The surface this binder covers is a greasy patch on flavodoxin: one stretch of helix, rich in nonpolar side chains, and the loops beside it. Flavodoxins are small bacterial proteins that carry electrons using a bound flavin. Our target is a bacterial flavodoxin sequence, possibly one domain of a longer protein.

Target, flavodoxin: MKLSIVYHSESGNTEKAAEIIVNAIEQMDGIEVKAMNINNIDENFINESEAVIFGSPTYCGTCSWQMKKFLDTSGTLKLDGKLGGVVITENFIGGGADFAEITLMGCLLVRGMMVYSGGVKQVPTHFGAVLIKDGDEYQINKTKIFAQKFAKRALELFN

The binder is a 78-residue miniprotein, and two of its helices face the target.

Starting binder: DKQQLAWMSQLTNQLRDVVRGNPGIPTEHLKQILQFLQEMDLYISKNMDDDDVEEMAAQVLEELQSAMEEIRAILEAR

In silico complex, binder last:
């Protein structure tokens, strides 16, 4: 099974979050995982993926406009019916990551994706992972757990 | 702020269009859309009670409630 991570990163913070997710999922059998910046995507790999995680920094209280534009203009990507997940980065707690998750999650639902919610009370939001810049070991571990749960759910749904 | 409310209104209308345009939409997907609309309602109630945005927030809440009622009716008929 293929799993894509599609992210926008300017400062490298979201790229680091994507690397954490890739490393966590690469340890799992039966998954081929690839992380891609929105400026250099492998459309065939995304279309062959059963599950996609979208990653964005928090800019001005929401996801980046570049990620939003990517989702608005990427009608050729086959996202309908796939499992979708979200990872948001921010510089400090309360920087708008909750609204960024809402915005990005809404976009995935519009595209026809089934959205994975982690369901754990310790996740800052109901729908994904949030990683604060230079986050401590606890935040990194929560991101790894989210990644592994997302990938496990994808395997359960698509074998 | 007003930009966040505009985005929520846009997303609400887009999701309503998806539901109306896809009568065969899976029940699980409808439940996720309903839950998402409920989270946006909660976000507005919690974060957008300033006098400056009160009228716009009320309008977006009405749009959310209308969309949620439509989806609930579909779910009850299934």

Structures and outcomes alike are computed, not measured: each verdict on binding reflects how a structure prediction model rates that variant's interface. Whether any of these designs binds in reality is unknown.

On the target, the helical part of the site runs from D98 to V110, and G112 to V115 form a neighboring loop. In the starting model, binder helix 1 lays W7, M8, L11, L15 and V18 along the target helix, while Q4 reaches the backbone of G61. Binder helix 2 places F36, M40 and Y43 on the target helix, E39 near F127, and E28, H29 and Q32 by the methionine loop. Each round edits the working design, meaning the best so far, and an edit is kept only if the prediction improves.

The first round makes two edits on helix 2, E39S and Y43S. Status of the pair: predicted affinity drops greatly versus the working design, so neither is kept. Before the edits, the binder's E39 rests on the target's H126 and F127, and its Y43 on F99 and I102. With serines there, the model no longer places the interface with confidence. Serine is much smaller than either residue, so lost contact area is a likely reason, but the pair cannot say which edit matters more.

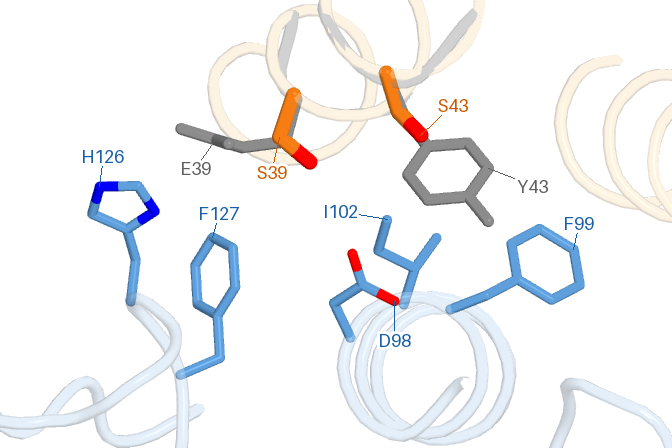
Y43S and E39S near the target's F99, I102, H126 and F127, with the old side chains in gray, the new ones in orange and the target in blue, the variant laid onto the earlier design's pose. These views use one predicted model apiece and draw its polar contacts as dashes; the discussion ignores those that don't recur across predictions.

Next come W7S on helix 1 and F36N on helix 2. Model output for the pair: badly impaired predicted binding, and the working design stands. W7 had covered the target's T62, K68 and T103, and F36 had nestled against I102, M105, G106 and L109. The variant's contacts cannot be modelled reliably. Both edits replace a large aromatic ring with a small polar group, which probably costs nonpolar contact, though the two effects are not separated here.

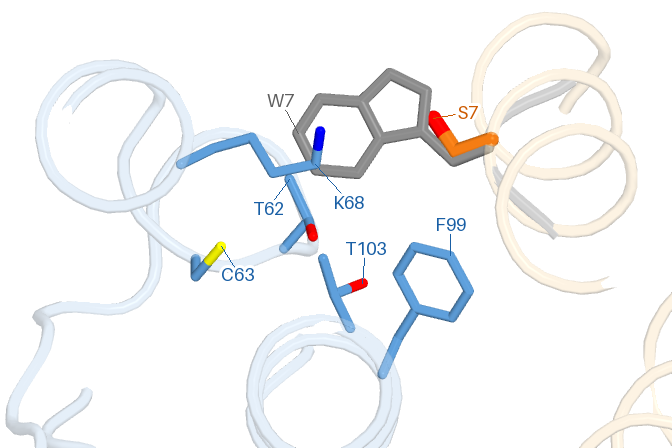
W7S beside the target's T62, K68, F99 and T103, laid onto the earlier design's pose.

The following round tries E39W alone, again on helix 2. Set against the working design, the variant is found to be far inferior in predicted binding, and E39 stays. The glutamate's contacts with H126 and F127 give way to an interface the model cannot settle. A tryptophan might be expected to enjoy F127, so the contacts don't explain the result; its bulk may simply be hard to fit.

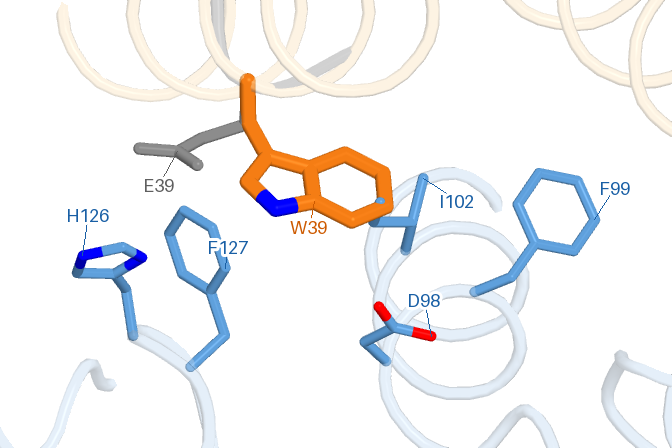
E39W near the target's I102, H126 and F127, laid onto the earlier design's pose.

Now a gentler edit at the center of helix 2: F36I. Against the target, the prediction is unfavorable, a plain loss, and F36 is retained. The phenylalanine touches four target residues, I102, M105, G106 and L109; for the isoleucine, no dependable set of contacts emerges. Isoleucine is still nonpolar, so greasiness alone seems not to be enough. The aromatic ring may be what this spot misses.

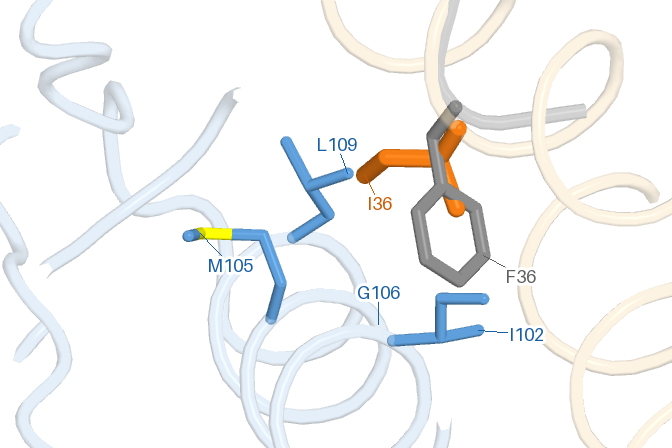
F36I facing the target's I102, M105, G106 and L109, laid onto the earlier design's pose.

At the loop end of helix 2, the edit is H29T. The variant is predicted to engage the target much less strongly than the working design does, and it is dropped. H29 lies against G112 and M114 in the target's loop, and with threonine the modelled interface becomes uncertain. Threonine is shorter than histidine, so it may cover less of the loop.

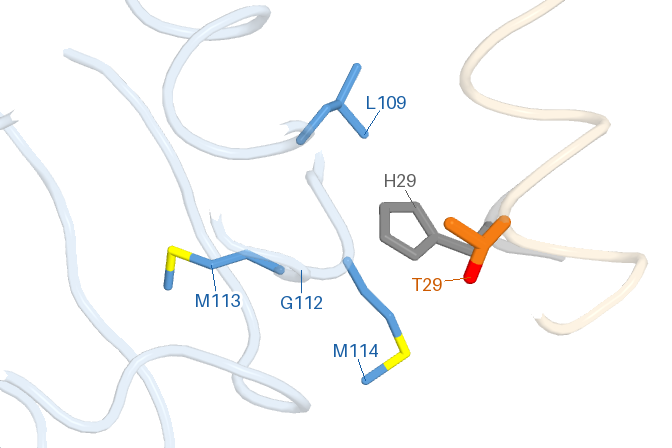
H29T near the target's G112, M113 and M114.

The next round returns to helix 1 with Q4K. Status of Q4K: predicted affinity improves over the working design, so K4 is carried forward. Curiously, the contacts look poorer. Q4 had hydrogen-bonded to the backbone of the target's G61 and rested on F99; K4 keeps only F99, and the binder's Q14 loses its touch on V110. The listed contacts therefore don't account for the gain.

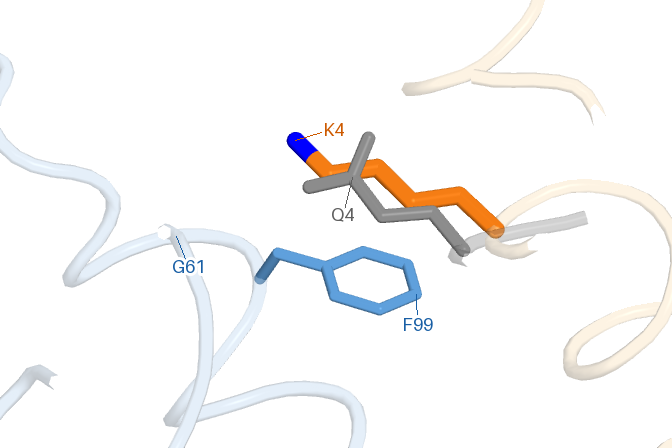
Q4K beside the target's G61 and F99.

With K4 in place, two edits arrive together: Q14D on helix 1 and H29Q on helix 2. Model output for the pair: improved predicted binding, and both join the working design. Q14 had at most a fleeting contact with V110, while D14 rests on it. H29 had leaned on M114; Q29 does too, and adds a hydrogen bond to the backbone of the target's G112. That polar link may help, but the pair alone cannot assign the credit.

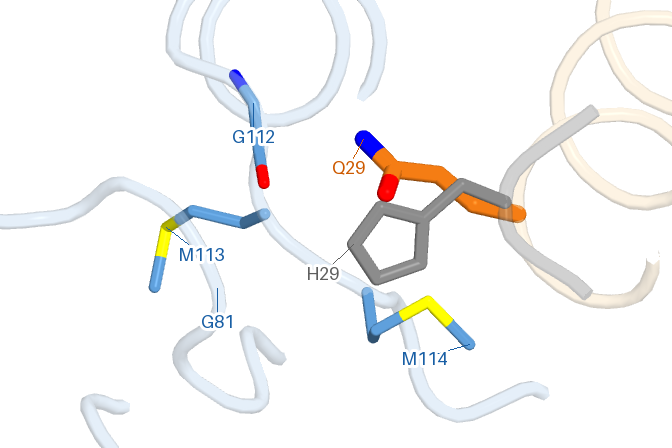
H29Q near the target's G112, M113 and M114.

Then Q32F, also on helix 2. Set against the working design, the variant comes out far inferior in predicted binding, and Q32 remains. The glutamine sits against the target's M114 and V115 and hydrogen-bonds to the backbone of V115. The phenylalanine's contacts cannot be placed with confidence. Its side chain cannot make that hydrogen bond, which is one plausible cost.

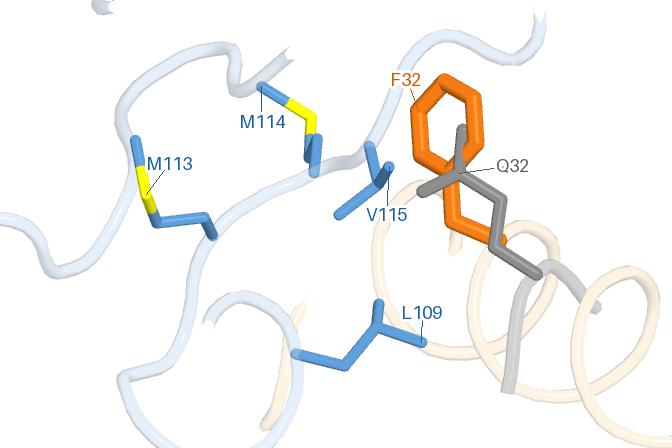
Q32F near the target's M113, M114 and V115.

Here is a useful control: Q29H, which reverses one half of the earlier pair while leaving D14 alone. Against the target, the prediction is unfavorable, a plain loss, so Q29 stays. Histidine keeps its place on M114 but gives up the hydrogen bond to the backbone of G112. This isolates glutamine's benefit at position 29 in the present design, and the lost bond is a reasonable explanation. D14's own share remains untested.

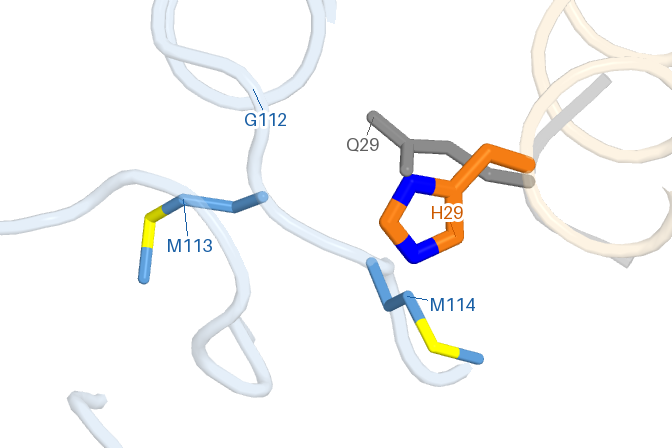
Q29H near the target's G112, M113 and M114.

Two more edits come together: L15F on helix 1 and K46R on helix 2. The variant is predicted to engage the target much less strongly than the working design does, and neither edit is kept. L15 sits on the target's L109 and V110, whereas K46 has no steady contact at all. Neither new residue can be placed confidently. The larger phenylalanine may crowd its spot, but with two edits the blame stays shared.

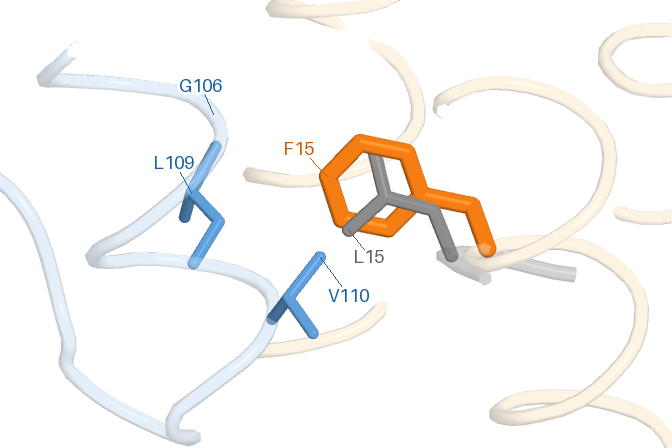
L15F beside the target's G106, L109 and V110.

Back to the center of helix 2, with F36M. Status of F36M: predicted affinity diminishes greatly versus the working design, which keeps F36. The phenylalanine now reaches F127 as well as I102, M105, G106 and L109. Methionine is also sizeable and nonpolar, yet the model finds no interface it trusts. As with isoleucine, the missing aromatic ring is a fair suspect.

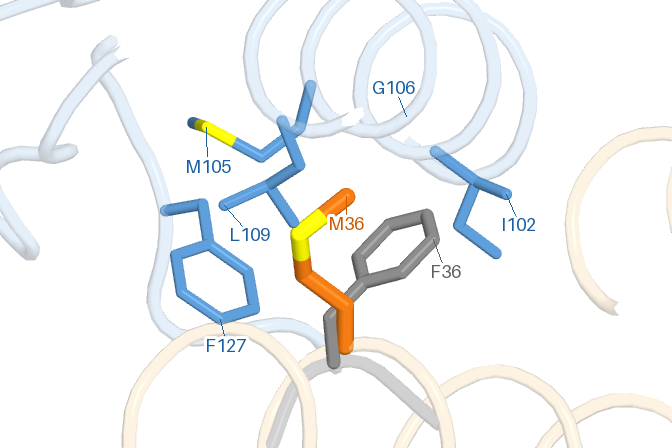
F36M facing the target's I102, M105, G106, L109 and F127, laid onto the earlier design's pose.

Helix 1 now takes M8P and L11K at once. Model output for the pair: severely impaired predicted binding, and both are rejected. M8 had covered the target's F99 and L11 had lain on G106; neither replacement gets a dependable contact. Proline tends to disrupt helices, and lysine brings a charge to a nonpolar surface. Either could do the damage, and this round does not tell them apart.

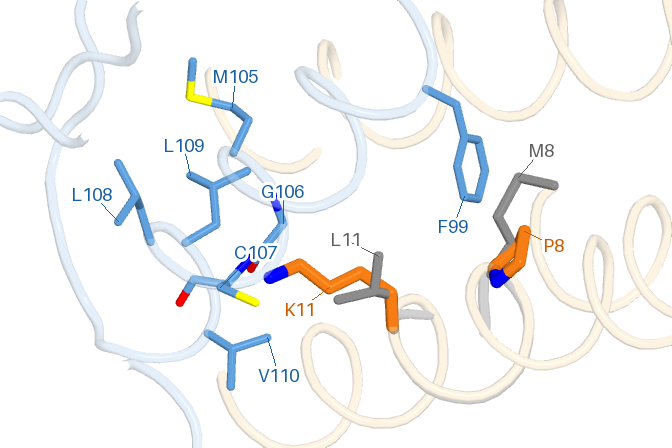
L11K and M8P near the target's F99, G106 and C107, laid onto the earlier design's pose.

Another pair follows on helix 2: F36V and K46E. Set against the working design, the variant is found to be far inferior in predicted binding, and it is discarded. F36 has its five target neighbors, from I102 to F127, while K46 again has none that last. The model is unsure of the new interface. Valine is smaller and lacks a ring, which fits the other losses at position 36, though K46E may contribute.

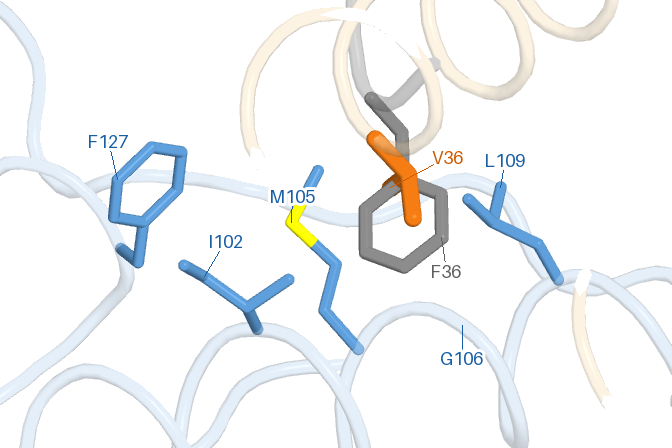
F36V facing the target's I102, M105, G106, L109 and F127.

Position 7 on helix 1 returns, this time alone, as W7T. Against the target, the prediction is favorable, and T7 enters the working design. W7 touches K68, F99, T103 and C107; T7 touches only F99. A smaller side chain with fewer contacts is rated better, and the contacts don't say why. Perhaps the bulky tryptophan was a strained fit.

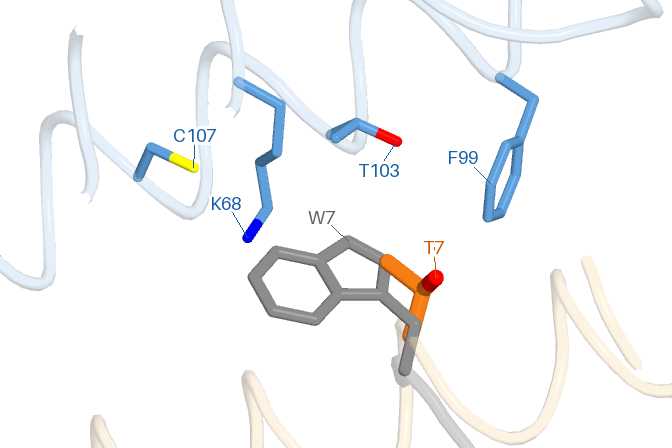
W7T near the target's K68, F99, T103 and C107.

Q32 is tried again, now as Q32L. The variant is predicted to engage the target less strongly than the working design does, and it is set aside. Leucine keeps M114 but loses V115, including the hydrogen bond to its backbone. Nearby, Q29 swaps its hydrogen bond from the backbone of G112 to that of M113, and F36 loses F127. Leucine's nonpolar side chain cannot replace the glutamine's hydrogen bond, a likely part of the cost.

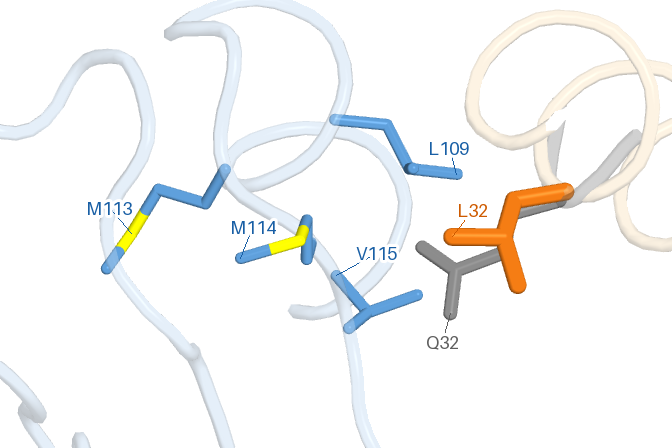
Q32L near the target's L109, M113, M114 and V115.

Near the far end of helix 2, the edit is Y43N, by itself. Status of Y43N: predicted affinity falls greatly versus the working design, so Y43 stays. The tyrosine rests on the target's F99 and I102, and the asparagine yields no settled interface. Asparagine is smaller and has no aromatic ring, so it probably offers these nonpolar neighbors too little.

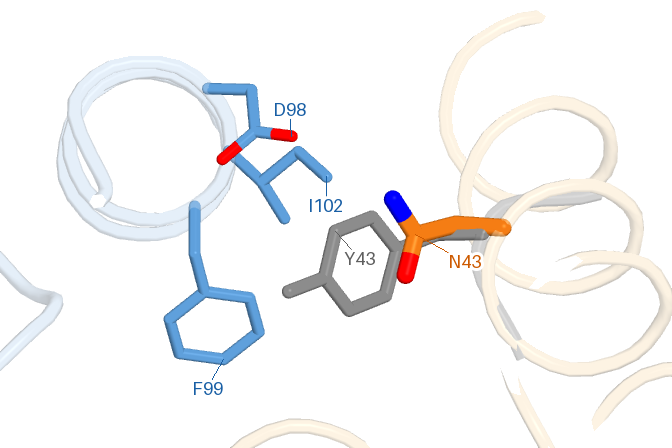
Y43N near the target's D98, F99 and I102, laid onto the earlier design's pose.

One edit on each helix comes next: V18T and E39M. Model output for the pair: impaired predicted binding, a plain loss, and neither is kept. T18 trades V18's packing on V110 for a hydrogen bond to that residue's backbone. M39 keeps F127 and adds I102; the binder's I33 gains L109, and F36 loses F127. Giving up nonpolar contact at position 18 may hurt, but the two edits are not separated.

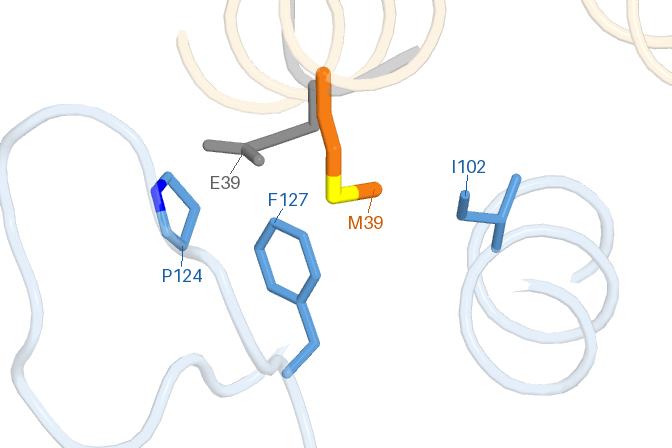
E39M near the target's I102, P124 and F127.

E39W gets a second hearing, now in the updated design. Set against the working design, its predicted binding is indistinguishable, so E39 stays. W39 touches E101, I102, M105 and F127, where E39 touches F127 alone, but F36 gives up F127. The added contacts may be offset by that loss. The same edit did far worse in the starting design, so its effect depends on its surroundings.

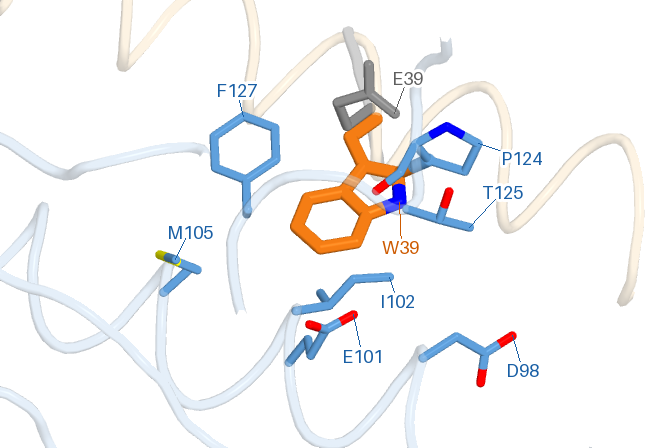
E39W near the target's E101, I102, M105 and F127.

The next edit is A6Q on helix 1. Against the target, no predicted effect, and A6 is kept. Neither alanine nor glutamine makes a steady contact with the target, which fits the flat result.

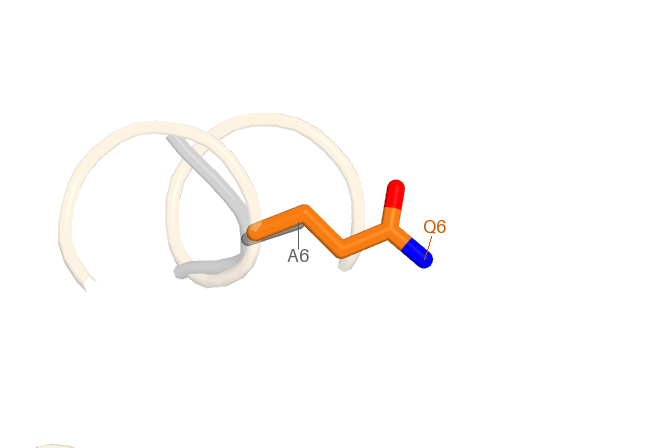
A6Q on the binder, with no target residue close enough to be drawn.

The overall best is thus the design that took shape with W7T. It carries Q4K, Q14D, H29Q and W7T, and its predicted binding is far better than the starting design's, with a confidently modelled interface.

Best design: DKQKLATMSQLTNDLRDVVRGNPGIPTEQLKQILQFLQEMDLYISKNMDDDDVEEMAAQVLEELQSAMEEIRAILEAR

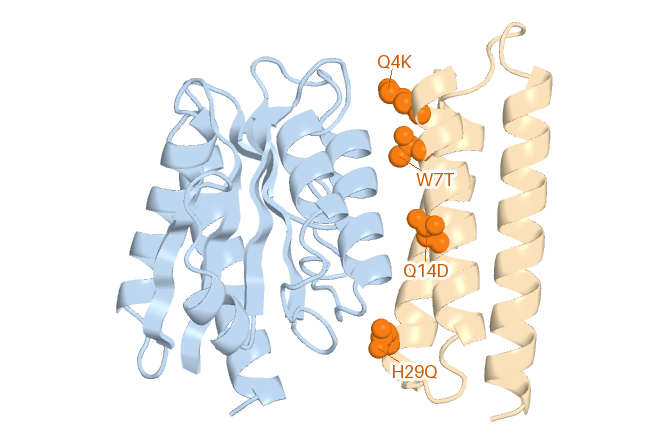
The whole final complex, with the target in pale blue, the binder in pale orange, and the side chains that differ from the start as orange spheres.

What, then, does this target want from a binder? The predictions favor an aromatic anchor at the middle of helix 2. F36 lies among I102, M105, G106, L109 and F127, and every replacement tried there is rated worse, although valine and asparagine were tested only alongside other edits. Y43, over F99 and I102, also looks worth keeping: asparagine alone costs a great deal.

Along the methionine loop, the favored side chains are polar ones that reach the backbone. Q29 bonds to G112 and outdoes histidine, while Q32 bonds to V115 and outdoes both leucine and phenylalanine. Filling position 32 with a greasy residue is best avoided.

On helix 1, nonpolar M8, L11, L15 and V18 line the target helix. Changes there came only in losing pairs, so keeping them is prudent rather than proven. Position 4 favors lysine over glutamine, and position 7 favors threonine over tryptophan, so more contact does not always mean better predicted binding. D14 belongs to the best design, but its separate value is unknown. Position 39 depends on context: tryptophan goes from a large loss to no change as the rest of the design shifts. Position 6, which touches nothing, appears free to vary, at least between alanine and glutamine.